Student: The target is a 1,2-dihydroxy-3-keto-5-methylthiopentene dioxygenase homolog from Chromadorea: MQIWHMEPFPCGDRRLPHHIFPPKTITIDQLFQLTGVVYYKVDMNDTTAMKKRLSRVKIERKVNSSDMLTISESIPDFNEKLDDYYEPTIKNLDVVSLVVDGACYYDVEPEEDEWIRIQLERGDLIVIPKGVSHRFTVTPQNYVQIQRFLPKKPDDVQG

The starting design is an 81-residue minibinder: SLNVSPEEAIEIARSALEEVERAIEENDHDLEEALVLIDDIKDVIEEALASGNDSEAVIELKDAYNRLEAAKQEITRRLSQ

Structure prediction before any mutation:
């Protein structure tokens, strides 16, 4: 997992790193201070540690369902889907994503046109708080598998 | 010491990219040497960009820098396996 300030108006392939120049990498603590984004490392090779970590995240973020997003060159309309994912968006709920395989970028925009790029690989879990502008793409590997964690629908839980 | 011209920096970067990208594609045994080359050429590019170049040279140097950084990420991934 690596994090850096992006070039404001990058030229060429969006899937390249696009560091701002001179290069400015940042720490996990700086990422949190600048954006509210939280990171957890999940040991995917230790089932017990993985379950403990995921259970904690599920409780903290009130998420108890998930789906799997797989992106590869073989999916229909690959380029159009990447264009859609790269559109800046703001959601009314936390984005909770674990990279299970491959690699991707999540970009967050704490200030207008000032992007921070987050490189995620297998075992990287990220939480983007609701209200934070973000976008998504793959790396030059053109492949990622992401488990996304979601709350239950309100009508499924009556108390 | 003598400063490298923008044109020389671009040629050095292009040559290094060809060598590094070939090493990755062929899964060459010299991947650790490629990492050293990448770091050296990124320094050359950073110095060239700091000296204030025209806009076309800046575009080419930044593109080379990003491609070298992407190559470094791929080589590092392979060597950690």
């Amino acid at each position: 997992m690596q994090i850096w300030h992006m070039e404001p108006f990058p030229c060429g392939d969006r899937r390249l790193p696009h560091h701002i120049f001179p290069p400015k990498t940042i720490t996990i603590d700086q990422l949190f201070q600048l954006t509210g984004v939280v990171y957890y490392k999940v040991d995917m090779n230790d089932t017990t540690a993985m379950k403990k970590r995921l259970s904690r995240v599920k409780i903290e973020r009130k998420v108890n369902s998930s789906d799997m997003l797989t992106i590869s060159e073989s999916i229909p309309d690959f380029n159009e889907k990447l264009d859609d994912y790269y559109e800046p968006t703001i959601k009314n709920l936390d984005v909770v994503s674990l990279v299970v395989d491959g690699a991707c970028y999540y970009d967050v925009e704490p200030e207008e046109d000032e992007w921070i790029r987050i490189q995620l690989e297998r075992g990287d879990l990220i939480v983007i708080p609701k209200g934070v502008s973000h976008r998504f793409t793959v790396t030059p590997q053109n492949y990622v598998q992401i488990q996304r964690f979601l709350p239950k629908k309100p009508d499924d839980v009556q108390g | 010491s003598l400063n490298v011209s923008p044109e020389e920096a671009i040629e050095i970067a292009r040559s290094a990219l060809e060598e590094v990208e070939r090493a990755i594609e062929e899964n060459d045994h010299d991947l650790e040497e490629a990492l050293v080359l990448i770091d050296d050429i990124k320094d050359v590019i950073e110095e060239a960009l700091a000296s204030g170049n025209d806009s076309e040279a800046v575009i080419e140097l930044k593109d080379a820098y990003n491609r070298l950084e992407a190559a470094k990420q791929e080589i590092t991934r392979r060597l950690s396996q």

Where do they meet?

Tutor: The site spans target loops, including E7 and the stretch from L16 to P23, and strands carrying A103, Q119 and E121. From binder helix 2, E46 and L49 rest against target F21. Along binder helix 3, K62 forms a salt bridge with target E7, while Y65, N66, R67 and E69 meet the loop stretch and Q73 reaches target Q119. All structures and binding outcomes here are computed, and none has been checked by experiment.

Student: Binder N66 touches target L16 and hydrogen-bonds to the H18 backbone. What does N66S do?

Tutor: It comes out far behind the start in the prediction. The binder has no reliable placement, so new contacts cannot be described. Serine may be too short to fill asparagine's place against the loop. The start remains the working design.

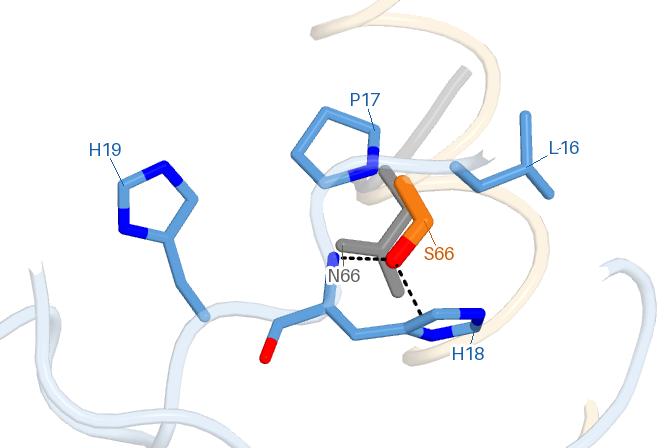
N66S beside target L16, P17, H18 and H19, with the old side chain gray, the new one orange and target residues blue. Each close-up shows one of several predicted models, with close polar atoms joined by dashes; a bond that most other predictions lack is treated as absent in the text.

Student: What about E46I with Q73Y? E46 lies against target F21, and Q73 hydrogen-bonds to target Q119.

Tutor: The modelled interface improves, and this becomes the working design. I46 touches target F21 and P23, while Y73 meets target A103 and Q119 and hydrogen-bonds to E121. Binder N66 adds a bond to the target's H19 backbone, though E69 leaves target P17. Both edits plausibly bury more nonpolar surface, but neither can be credited alone.

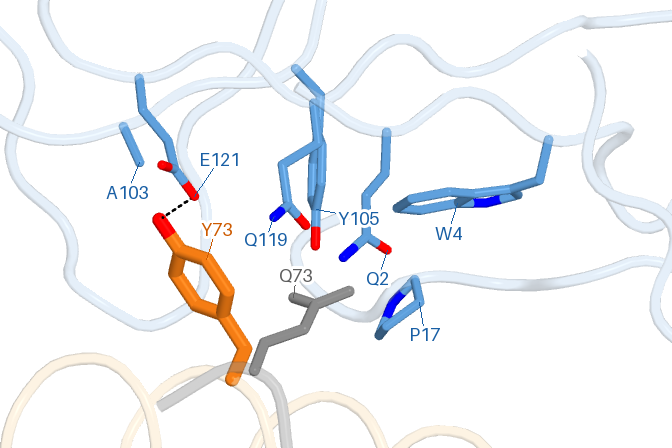
Q73Y with nearby target residues, including A103, Q119 and E121.

Student: N66 now touches target L16 and P17 and bonds to the backbone of H18 and H19. How does N66L fare?

Tutor: It is a much poorer predicted binder, and its position on the target is uncertain. Leucine is close to asparagine in size, but its side chain cannot hydrogen-bond, which may leave the loop backbone without a partner. N66 stays.

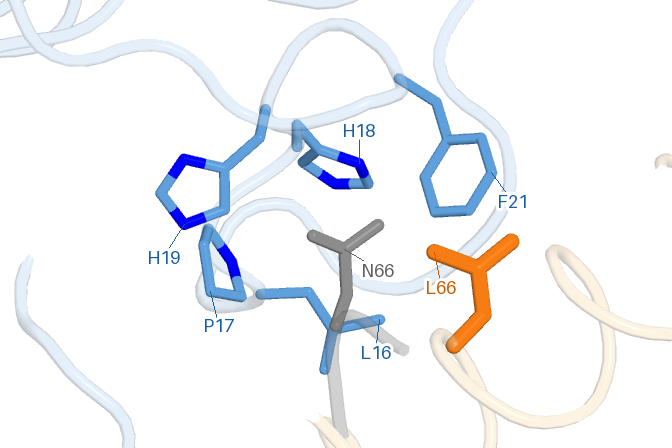
N66L among target L16, P17, H18, H19 and F21.

Student: Binder Y65 lies against target H19, F21 and P23. What happens with Y65N?

Tutor: The modelled interface deteriorates sharply, so Y65 is kept. N65 makes no lasting target contact, and binder I46 loses target P23. Binder N66 trades its bond to the target's H19 backbone for one to H18, and E69 meets target H19. Asparagine probably cannot span the surface that the ring covers.

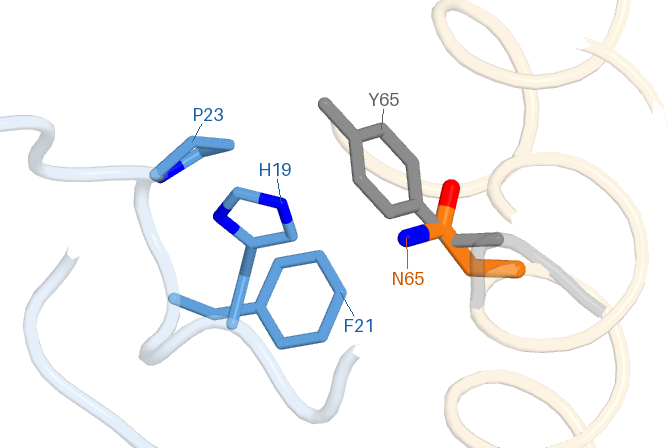
Y65N beside target H19, F21 and P23.

Student: And Y73F? The tyrosine touches target A103 and Q119 and hydrogen-bonds to E121.

Tutor: That comes out ahead in the prediction and becomes the working design. F73 gives up the hydrogen bond but nestles against target A103, Q119, E121 and T139. Binder E69 gains contact with target P17 and a bond to H19, while K62 leaves target E7. The ring's fit seems to matter more than the hydroxyl, which must shed water to be buried.

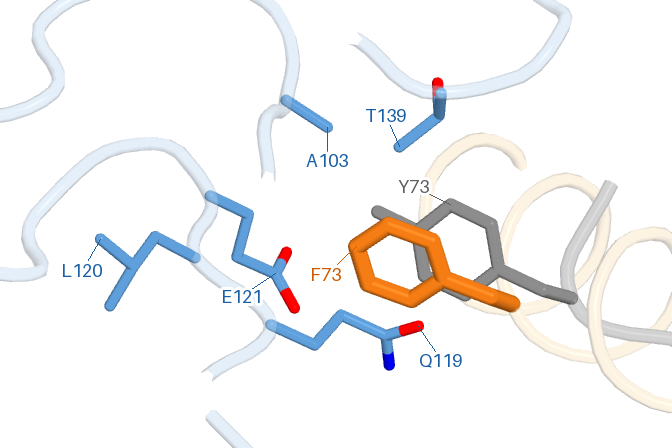
Y73F with target A103, Q119, L120, E121 and T139.

Student: Suppose R67K and F73W come together. R67 touches target L16, and F73 occupies the patch you just described.

Tutor: The pair gives a poorer predicted binder, and neither edit is kept. K67 still touches target L16. W73 meets target Q2 and Q119 but loses A103, E121 and T139, and binder E69 loses its bond to target H19. Tryptophan may be too bulky, although the lysine could also be responsible.

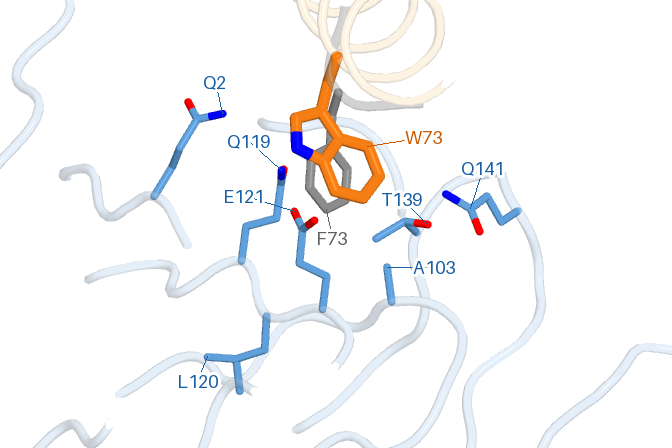
F73W with target residues including Q2, A103, Q119, E121 and T139.

Student: What does F73E do, replacing the ring that meets target A103, Q119, E121 and T139?

Tutor: The prediction puts it far behind the working design. E73 hydrogen-bonds to target Q119 but sits near the negative charge of E121, and binder E69 again loses its bond to target H19. Repulsion and lost ring packing probably both contribute.

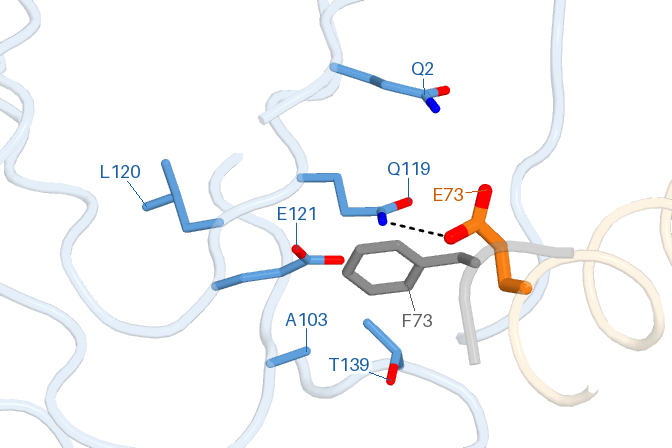
F73E with target residues including A103, Q119, E121 and T139.

Student: R67 rests against target L16. How about R67F?

Tutor: This is a far poorer predicted binder, so R67 stays. F67 still touches target L16, and the contacts do not explain the drop. A nonpolar neighbor is no guarantee that a more hydrophobic side chain will help.

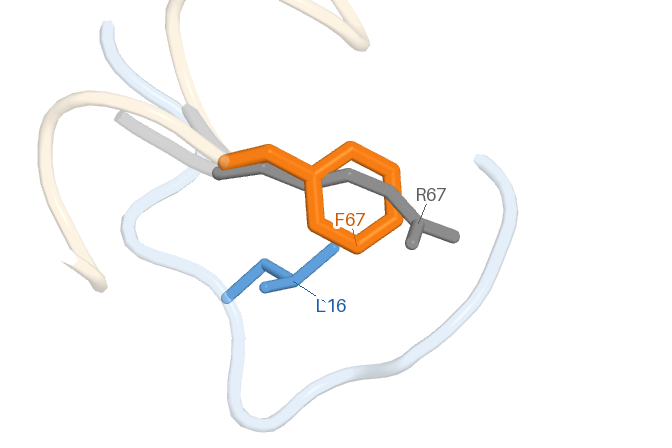
R67F next to target L16.

Student: What about Y65V, where tyrosine covers target H19, F21 and P23?

Tutor: It falls far behind in the prediction and is dropped. V65 has no persistent target contact. Binder I46 loses target F21 and P23, and K62 also leaves F21, although N66 gains contacts with target L16 and H18. Since short polar and short nonpolar replacements both suffer, tyrosine's reach probably matters, perhaps also for seating its neighbors.

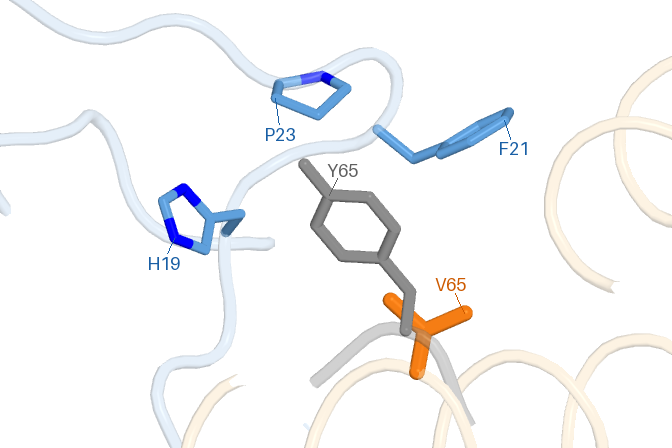
Y65V beside target H19, F21 and P23.

Student: Binder E74, also on helix 3, touches target Q141. What follows from E74L?

Tutor: The modelled interface deteriorates, and E74 is retained. L74 touches target P140 and Q141, binder F73 also reaches P140, and R77 bonds to the target's G102 backbone. However, N66 loses its packing against target H18 and its bond to the H19 backbone. Gains at one end of the site may come at the other's expense.

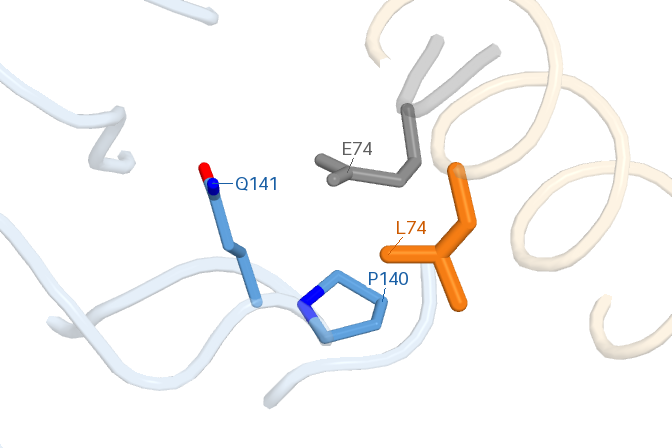
E74L beside target P140 and Q141.

Student: On the same helix, A70 sits against target P17 and P140. What does A70L do?

Tutor: Predicted binding is much poorer, so A70 stays. L70 touches the same prolines, but binder I46 loses target F21 and E69 loses target P17. The larger side chain may act as a wedge where alanine lets the helix lie close.

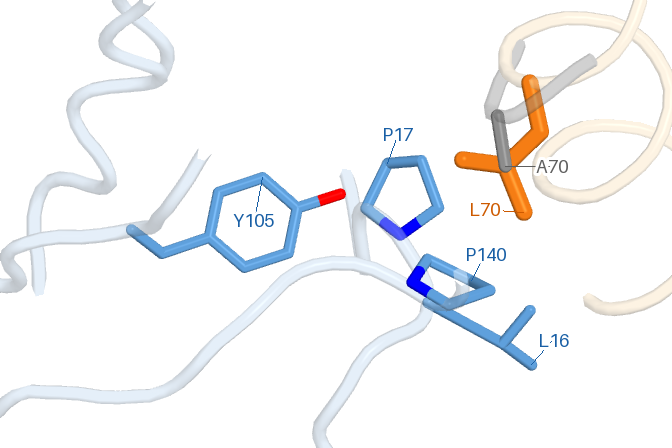
A70L among target L16, P17, Y105 and P140.

Student: How does N66S fare in the current working design? Here N66 touches target P17 and H18 and bonds to the backbone of H18 and H19.

Tutor: It comes out behind in the prediction and is not kept. S66 touches target L16 and retains the H18 backbone bond, but loses the one to H19. Binder I46 leaves target F21 and E69 loses its bond to target H19, while K62 regains target E7. Serine again seems to lack reach.

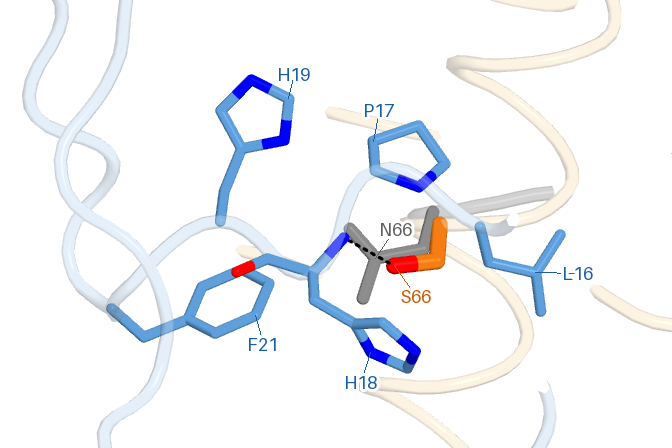
N66S among target L16, P17, H18, H19 and F21.

Student: And P6K with F73E? P6, on binder helix 1, has no regular target contact, while F73 meets target A103, Q119, E121 and T139.

Tutor: Together they make a far poorer predicted binder, leaving the working design unchanged. K6 finds no lasting partner either. E73 bonds to target Q2 and Q119 but again lies near E121. F73E alone causes a large predicted loss, so this says little about P6K.

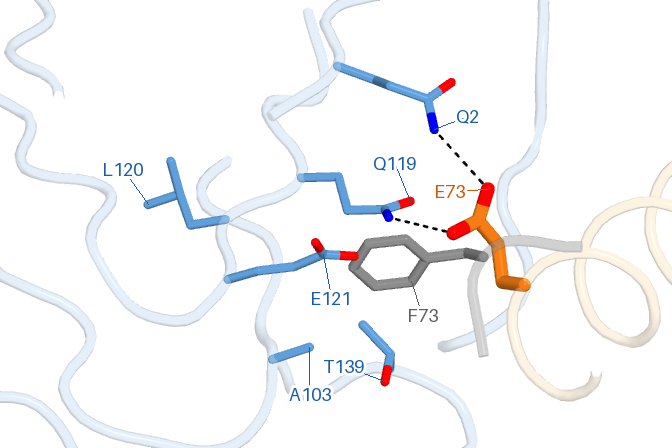
F73E with target residues including Q2, Q119 and E121.

Student: What about N66Y? The asparagine touches target P17 and H18 and bonds to the backbone of H18 and H19.

Tutor: The modelled interface improves, making this the working design. Y66 lies against target E7, L16, P17, H18, H19 and F21, and hydrogen-bonds to E7 and the H19 backbone. The H18 backbone bond goes, binder I46 leaves target P23, and E69 leaves target P17. Tyrosine probably outweighs those losses by combining broad packing with hydrogen bonding.

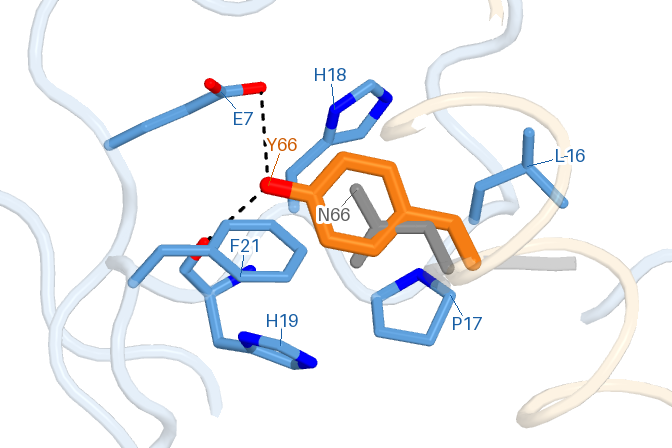
N66Y among target E7, L16, P17, H18, H19 and F21.

Student: R67 still touches target L16. What happens with R67V?

Tutor: That design lands far behind in the prediction, and R67 remains. V67 keeps the contact with target L16, so contacts again offer no explanation. Valine is less suited to helices, but that would not account well for phenylalanine. Arginine's length or charged group may matter.

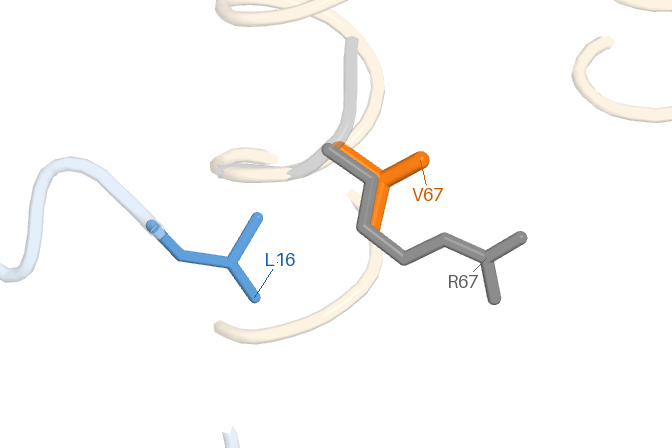
R67V next to target L16.

Student: And Y66E? Y66 spans target E7, L16 through H19, and F21, with bonds to E7 and the H19 backbone.

Tutor: The modelled interface deteriorates greatly, so Y66 stays. E66 touches target L16, P17 and H18 and bonds to the backbone of H18 and H19, but loses E7 and F21. Binder Y65 loses contact with target H19, and E69 its bond there. Backbone bonds alone seem insufficient when the ring is gone and a charge may be partly buried.

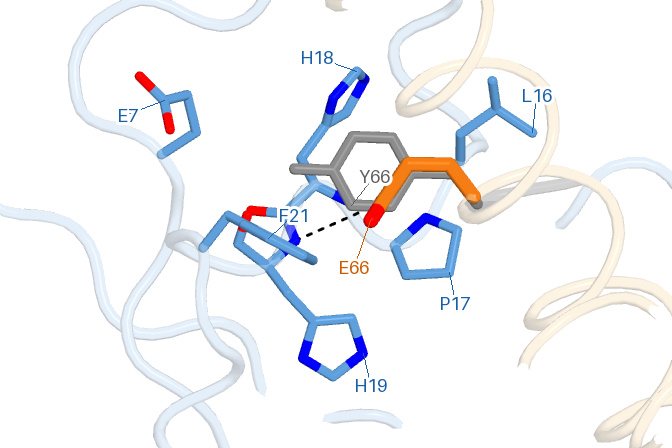
Y66E among target E7, L16, P17, H18, H19 and F21.

Student: Which design is best overall?

Tutor: The working design with E46I, N66Y and Q73F relative to the start. It is a far better predicted binder than the start, with a confidently modelled interface. Its sequence is: SLNVSPEEAIEIARSALEEVERAIEENDHDLEEALVLIDDIKDVIIEALASGNDSEAVIELKDAYYRLEAAKFEITRRLSQ

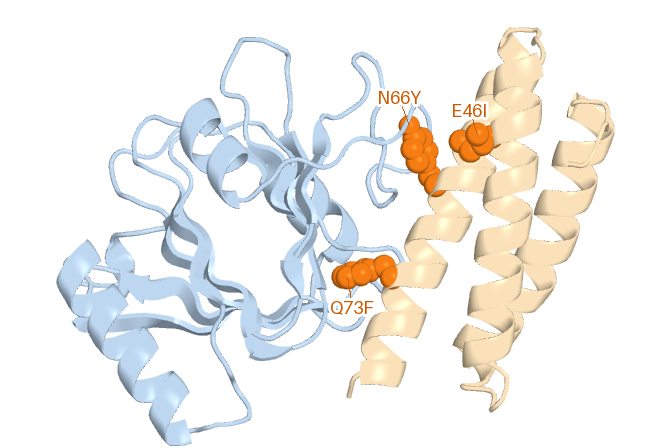
The final complex, with the target pale blue, the binder pale orange, and the side chains from E46I, N66Y and Q73F as orange spheres.

Student: So what does this target want from a binder?

Tutor: The predictions favor aromatic side chains along helix 3: Y65 over target H19 and F21, Y66 packing and hydrogen-bonding across that loop, and F73 against target A103, Q119, E121 and T139. They also favor a small alanine at binder position 70, glutamate over leucine at 74, and arginine at 67, though the reason there is unclear. On helix 2, I46 and L49 give target F21 nonpolar cover, but the benefit of E46I is never isolated.

They disfavor short side chains at binder position 65, serine, leucine or glutamate at 66, hydrophobic replacements at 67, bulk at 70, and a negative charge at 73 beside target E121.